Editing a minibinder against an L7Ae-like protein

Our starting design is an 88-residue minibinder that rests its first and third helices against a 50S ribosomal protein L7Ae-like protein from a Bacillota bacterium.

The target sequence is: MAISGSECGTSLSVGTKQTKLAIEKGEAVKVFIAGDADAKLVEPIAELCRELGIPLVSVVSMRELGKACGIQVGAAAAAMVRK

The binder starts as: GPPLAKLSPMEIAVRIARFLRRQVESGSPGDDALEAELRAFMREARRQLRKSEARDVVRMLERNVIPSFPPAFRKRFKRQLKELLKPQ

Modelled complex:
Amino acid sequence: MAISGSECGTSLSVGTKQTKLAIEKGEAVKVFIAGDADAKLVEPIAELCRELGIPLVSVVSMRELGKACGIQVGAAAAAMVRK
Amino acid sequence: GPPLAKLSPMEIAVRIARFLRRQVESGSPGDDALEAELRAFMREARRQLRKSEARDVVRMLERNVIPSFPPAFRKRFKRQLKELLKPQ
Repeated sequence: MAISGSECGTSLSVGTKQTKLAIEKGEAVKVFIAGDADAKLVEPIAELCRELGIPLVSVVSMRELGKACGIQVGAAAAAMVRK
Repeated sequence: GPPLAKLSPMEIAVRIARFLRRQVESGSPGDDALEAELRAFMREARRQLRKSEARDVVRMLERNVIPSFPPAFRKRFKRQLKELLKPQ
């Protein structure tokens, strides 16, 4: 899965803090969470997405999400953000 | 209602989304009691938010939450959200 491939006015914010910030600013178009991430870390993000109607995608693992974001480390969450 | 505890912009957005959803679930697009309750909440929230935060909350709700509701409610809900942007 290639998330960074979106060219229609979006970019990525990677990390749980960056993802929460993007949601708070109203910039998050879609949010990704890793299925093997610490639930205490990602479940609050998932709940916000459900409450606020933001599309949420689960990725099988932090390794896969990091790869999809184009980074060399795992990621627990990421947001696709409009520019 | 009771004074609002300090809430983050995200918590405020979630509360507003729940108020709007309650109006839809009531089956009446013009439930005055629910609209008045939301207005009171937003008036208090406006006192806690910076102007930029209030704009962010309204933008998020208009982009992500309002479109999820039946069309008959959308214009009314956008009007209700203006309360958050009014000067103090």

From the binder's first helix, Met10 lies against target Ile23, Glu24 and Leu48, Val14 meets target Glu51 and Leu52, and Arg18 and Arg21 form salt bridges with that same glutamate. From the third helix, Met60 and Val65 reach target Leu52, while Asp56, Arg59, Arg63 and Asn64 line up along target Lys25, Gly26, Glu27, Arg82 and Ile54.

Every structure here is computer-generated, and every effect on binding is predicted from those structures, with nothing measured. Each step edits the binder and is compared with the current lead, the best design up to that point.

Is the starting binder improved by p.Pro9Asp/p.Met10Ala/p.Ala13Lys/p.Val24Ile? It appears not; predicted binding worsens. The variant cannot be placed reliably on the target. Alanine gives up most of the side chain that met target Ile23, Glu24 and Leu48, aspartate brings negative charge near target Glu24, and lysine puts a long, charged group near target Leu52. Binder position 24 had no lasting contact. Any of these edits could contribute, and we keep the starting design.

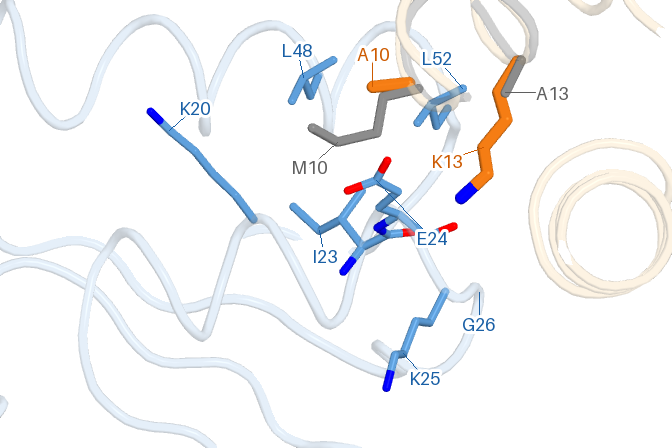
Edits p.Met10Ala/p.Ala13Lys are laid onto the earlier pose near target Ile23, Glu24, Leu48 and Leu52, with old side chains gray, new ones orange and target residues blue. Dashes in these pictures mark polar contacts in a single prediction; the text goes by what most predictions agree on, which may be fewer bonds.

Does p.Val65Thr, in the third helix, leave binding unchanged? No, predicted binding goes up sharply. Valine simply leaned against target Leu52. Threonine, nearly the same shape, keeps that contact and hydrogen-bonds to the leucine's backbone through both its hydroxyl and its own main chain. This anchoring seems to outweigh the loss of the salt bridge from binder Arg59 to target Glu27. The variant becomes the current lead.

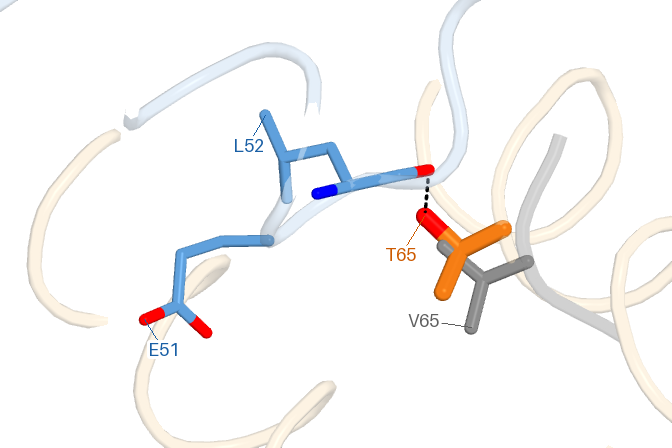
The p.Val65Thr edit is shown beside target Glu51 and Leu52.

What do you think: does p.Asp56Asn/p.Met60Val hold the target more firmly than the current lead does? Yes, far more firmly, by prediction. Valine meets target Gly26 and Leu52 just as methionine did, and asparagine grazes target Lys25 as well as Glu24. Binder Arg59 settles against target Gly26, while binder Met10 leaves target Leu48. Removing a negative charge near the target's Glu24 may help, as may a compact, less flexible side chain at 60, but we cannot divide the credit. Both edits go forward.

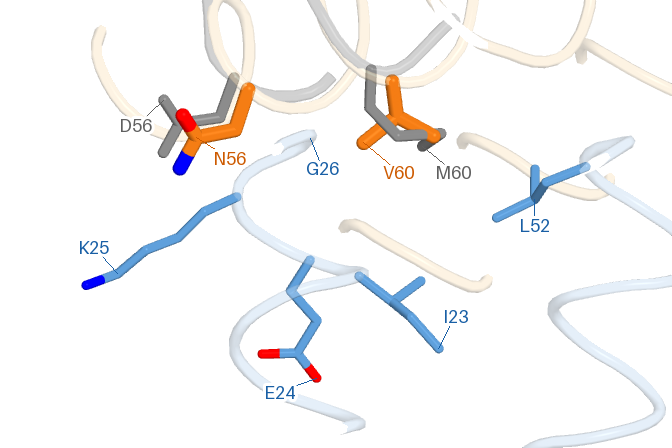
Edits p.Asp56Asn/p.Met60Val are shown with target Glu24, Lys25, Gly26 and Leu52.

Is the binder improved by p.Asn56Glu/p.Val60Phe? It appears not; computed binding worsens greatly. No dependable binding arrangement emerges. Glutamate returns negative charge to the neighbourhood of target Glu24, and phenylalanine puts a rigid ring where valine fitted against target Gly26 and Leu52. Repulsion and crowding are both plausible, and neither edit is kept.

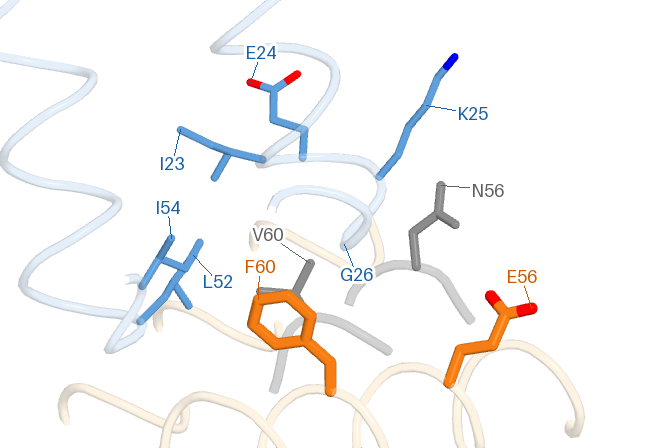
Edits p.Asn56Glu/p.Val60Phe are shown near target Glu24, Lys25, Gly26 and Leu52.

Does p.Arg21Tyr/p.Arg63Tyr leave binding unchanged? No, modelled binding falls steeply. Tyr21 still hydrogen-bonds to the backbone of target Glu51, but without a charge it cannot keep the salt bridge. Tyr63 lies against target Arg82 and gives up the arginine's hydrogen bond to the target's Gly26 backbone. Each site loses a polar link, so either could be responsible. Both arginines stay.

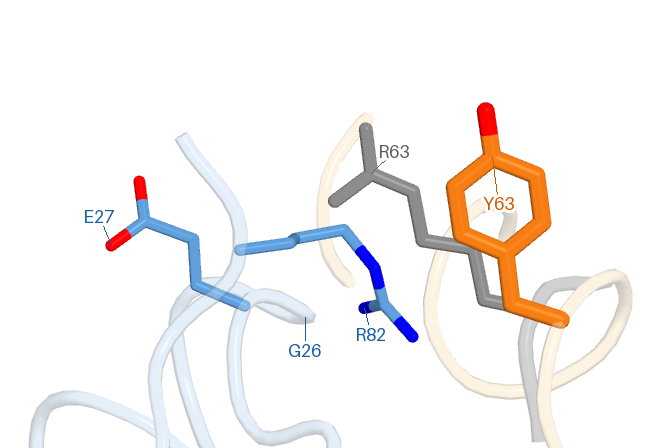
The p.Arg63Tyr edit is shown with target Gly26, Glu27 and Arg82.

I'm curious whether you expect p.Ala17Met, in the first helix, to give a firmer grip. No, the predicted grip is weaker. Alanine only brushed target Glu51 and Leu52, and methionine makes fuller contact with the glutamate. Meanwhile binder Arg21, one helical turn away, loses both its salt bridge and its hydrogen bond to that residue. The longer side chain seems to displace a more valuable neighbour, so we retain alanine.

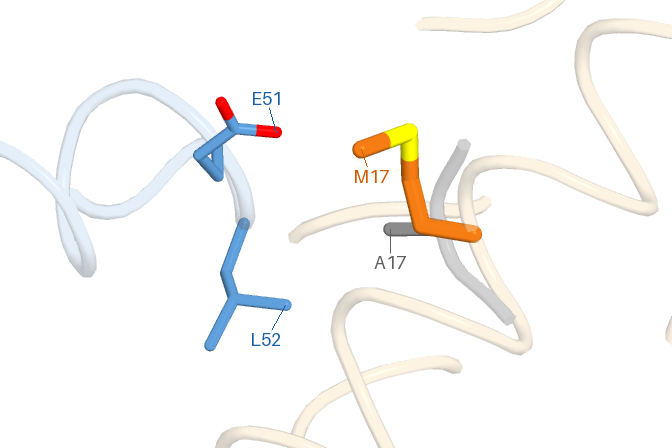
The p.Ala17Met edit is shown beside target Glu51 and Leu52.

Does p.Ala13Tyr/p.Arg63Asn improve the binder? It appears not; predicted binding is much worse. The model finds no convincing way to seat this variant. Tyrosine may be too large for the spot where alanine skimmed target Leu52, and asparagine may be too short to reach the target's Gly26 backbone as arginine did. We cannot separate these possibilities, and the current lead stands.

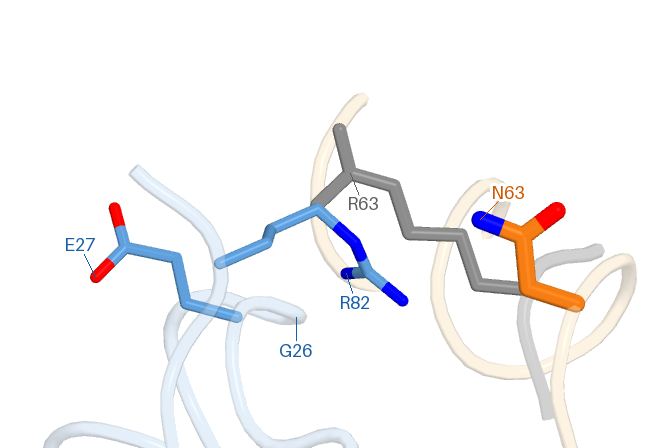
The p.Arg63Asn edit is shown near target Gly26, Glu27 and Arg82.

Does p.Val60Phe on its own leave binding unchanged? No, computed binding drops heavily. Again there is no trustworthy placement, so the phenylalanine is enough to do the damage without Glu56. Flexible methionine and small valine both fitted against target Gly26 and Leu52, which suggests that the space cannot take a broad, rigid ring. Valine remains.

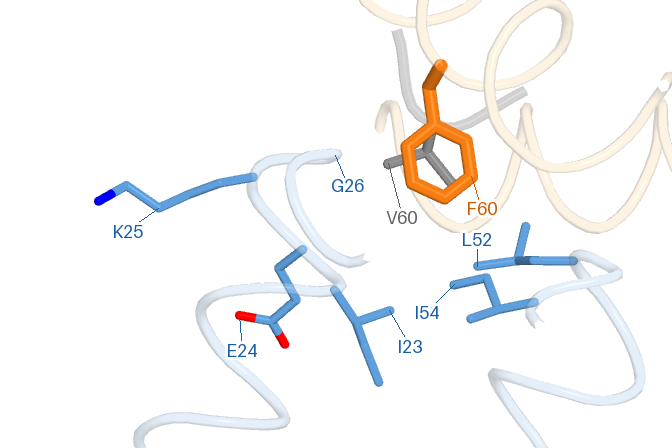
The p.Val60Phe edit is shown among target Ile23, Gly26, Leu52 and Ile54.

Would you say that p.Val14Tyr holds the target more firmly? No, much less firmly in the prediction. Valine sat against target Glu51 and Leu52. Tyrosine reaches target Glu47, Leu48 and Glu51 and hydrogen-bonds to Glu47, while binder Met10 picks up target Lys20 and Leu48. Those gains do not explain the result. Position 14 does lose touch with target Leu52, however, and the ring may shift the helix out of a better fit. We keep valine.

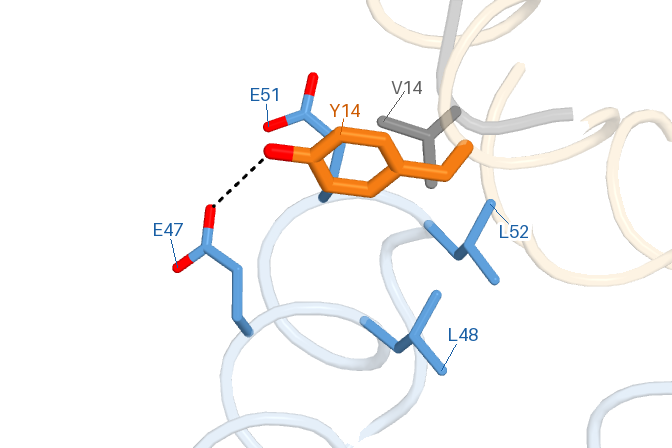
The p.Val14Tyr edit is shown with target Glu47, Leu48, Glu51 and Leu52.

Is the binder improved by p.Ala13Leu/p.Ala17Arg/p.Arg59Leu/p.Leu61Ile? It appears not; modelled binding worsens severely. The complex has no reliable arrangement to inspect. Larger residues replace the alanines close to target Leu52, and isoleucine reshapes another side chain at its edge. Leucine at 59 also cannot supply arginine's hydrogen bond to the target's Lys25 backbone. Crowding is a reasonable guess, but no edit is isolated and all are dropped.

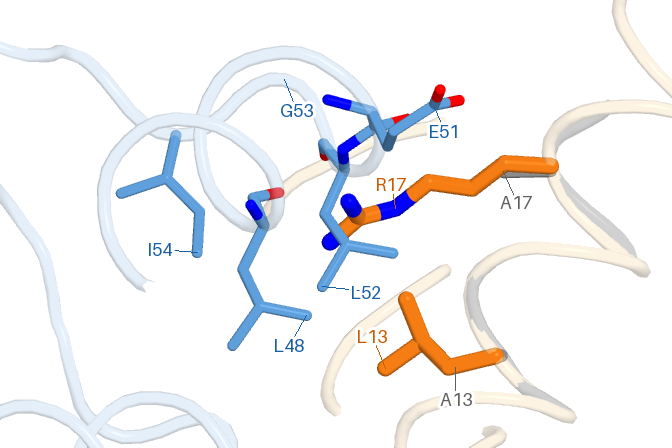
Edits p.Ala13Leu/p.Ala17Arg are laid onto the earlier pose near target Leu48, Glu51 and Leu52.

Does p.Thr65Ile leave binding unchanged? No, predicted binding goes down. Isoleucine still touches target Leu52, but the hydrogen bonds to its backbone disappear. Valine, threonine and isoleucine all branch close to the main chain and all reach this leucine, so threonine's advantage most likely comes from its hydroxyl. It stays in the current lead.

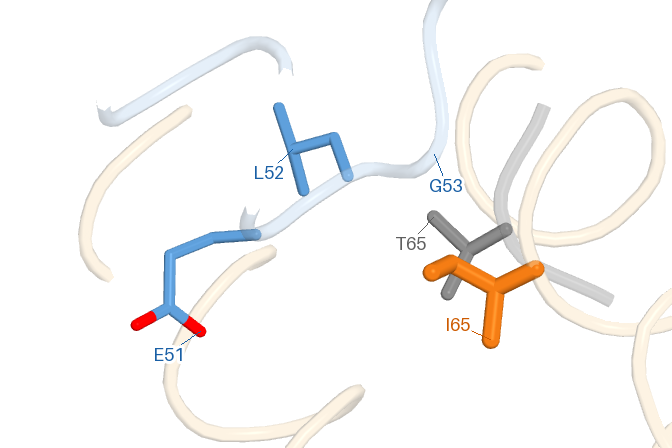
The p.Thr65Ile edit is shown with target Glu51, Leu52 and Gly53.

What is your view of p.Arg63Gln: is the target bound more firmly? No, it is predicted to be bound less firmly. Glutamine lies against target Arg82 and hydrogen-bonds to it, avoiding a meeting of positive charges, but it loses the bond to the target's Gly26 backbone. Arginine's reach to that backbone appears to be worth more, and we keep it.

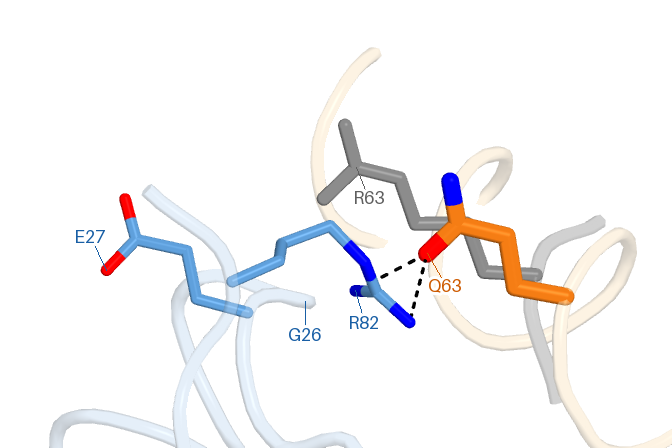
The p.Arg63Gln edit is shown with target Gly26, Glu27 and Arg82.

Is the binder improved by p.Arg18Ala/p.Arg21His? It appears not; computed binding is far weaker. Both arginines paired with target Glu51, and neither replacement keeps a lasting contact. Alanine is tiny, and histidine is shorter than arginine and mostly uncharged. Binder Met10 regains target Leu48, which apparently cannot make up for abandoning the glutamate. The arginines are retained, though their separate shares remain unknown.

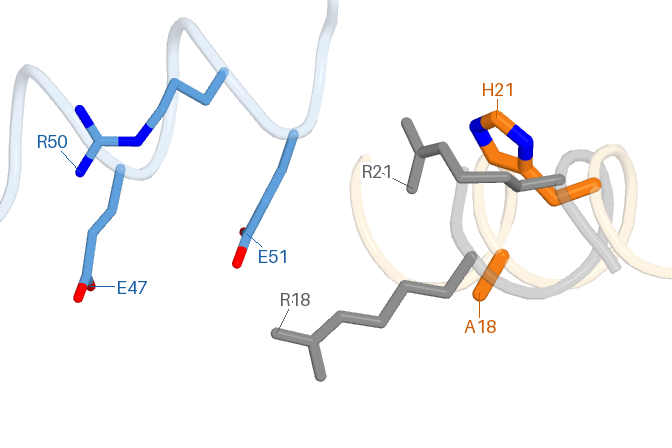
Edits p.Arg18Ala/p.Arg21His are shown near target Glu47, Arg50 and Glu51.

Does p.Met10Ser leave binding unchanged? No, predicted binding goes up. In the current lead, methionine merely rests against target Glu24. With serine there, the binder's backbone hydrogen-bonds to that glutamate. A small residue may let the start of the helix approach more closely. Alanine appeared here only alongside other edits, so we cannot tell whether the hydroxyl matters. Serine joins the current lead.

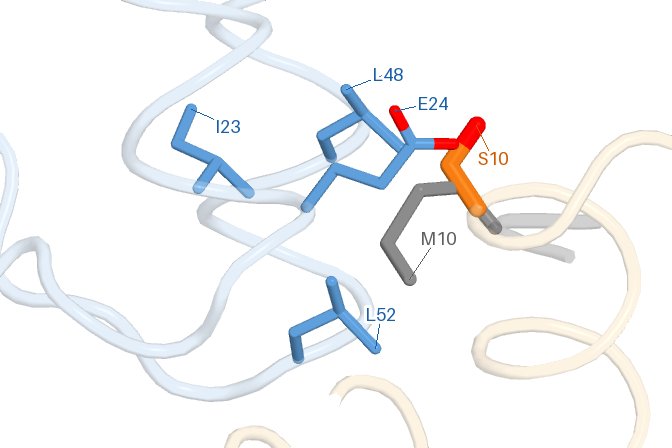
The p.Met10Ser edit is shown with target Ile23, Glu24, Leu48 and Leu52.

I'd welcome your guess on whether p.Pro9Val/p.Asn56Leu/p.Arg63Tyr/p.Asn64Lys gives a firmer hold. No, the modelled hold is far weaker. This variant finds no credible position on the target. Pro9 had met target Glu24, Asn56 target Lys25, and Asn64 target Ile54, while Arg63 bonded to the target's Gly26 backbone. Losing that arginine fits the earlier setbacks, but the other edits may contribute too. None goes forward.

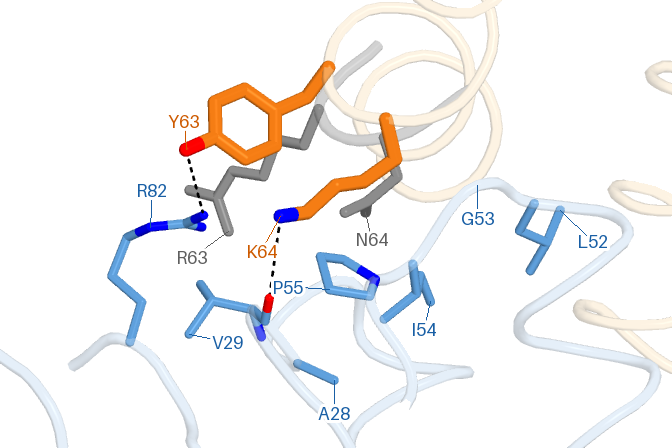
Edits p.Arg63Tyr/p.Asn64Lys are shown near target Gly53, Ile54, Pro55 and Arg82.

Is the binder improved by p.Ser28Ala/p.Ala36Gly/p.Arg59Lys/p.Phe69Leu? It appears so; predicted binding strengthens. Lys59 stays against target Gly26 and trades arginine's bond to the target's Lys25 backbone for a salt bridge with Glu27 and a hydrogen bond to the Lys83 backbone. Binder Arg63 now bonds to the backbones of target Arg82 and Lys83, and no longer sits charge to charge with Arg82. Binder positions 28 and 69, in loops, and 36, in the second helix, make no lasting target contact. Lysine is the tempting explanation, but the others could act through the binder's shape. All four are kept.

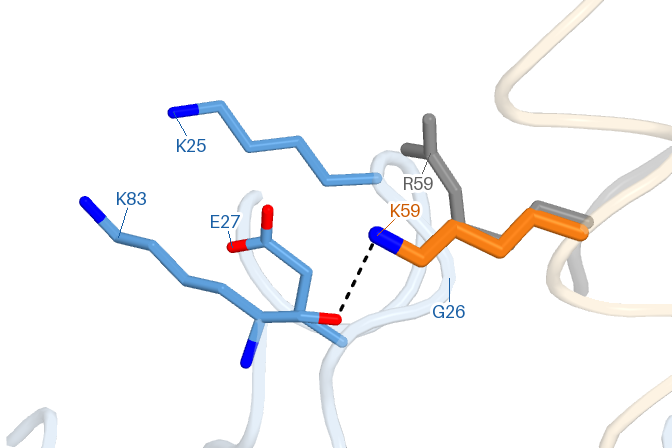
The p.Arg59Lys edit is shown with target Lys25, Gly26, Glu27 and Lys83.

That variant is the best design overall, with a confidently modelled interface and far stronger predicted binding than the start. It carries p.Met10Ser/p.Ser28Ala/p.Ala36Gly/p.Asp56Asn/p.Arg59Lys/p.Met60Val/p.Val65Thr/p.Phe69Leu.

Its sequence is: GPPLAKLSPSEIAVRIARFLRRQVESGAPGDDALEGELRAFMREARRQLRKSEARNVVKVLERNTIPSLPPAFRKRFKRQLKELLKPQ

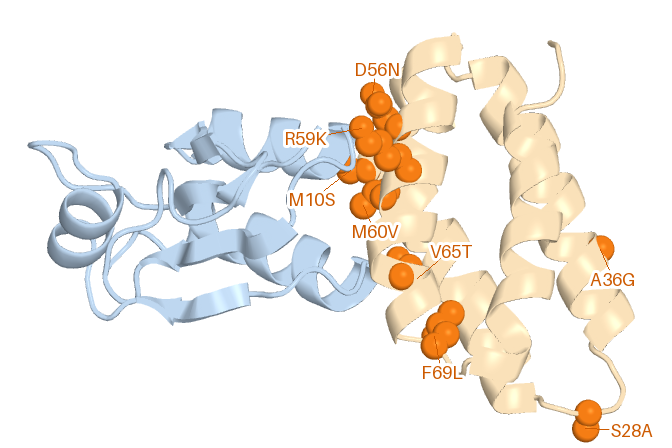
The whole final complex is shown with the target pale blue, the binder pale orange and the side chains that differ from the start as orange spheres.

So what does this target want from a binder? Around target Leu52, the predictions favor compact side chains: valine at binder positions 14 and 60, and threonine at 65 to hydrogen-bond with the leucine's backbone. They favor long, positive side chains at 18 and 21 to hold target Glu51, and arginine at 63 to reach the backbone of target Gly26, Arg82 and Lys83. Serine is preferred to methionine at 10, where it ends up against target Leu48. Neutral Asn56 beside target Lys25 and positive Lys59 beside target Glu27 also belong to the favored design, though neither was tested alone.

The predictions argue against aromatic rings at binder positions 14 and 60, a purely hydrophobic residue at 65, and added bulk at 17 and possibly 13. They also discourage giving up the arginines' links to target Glu51 and Gly26 in exchange for new contacts nearby.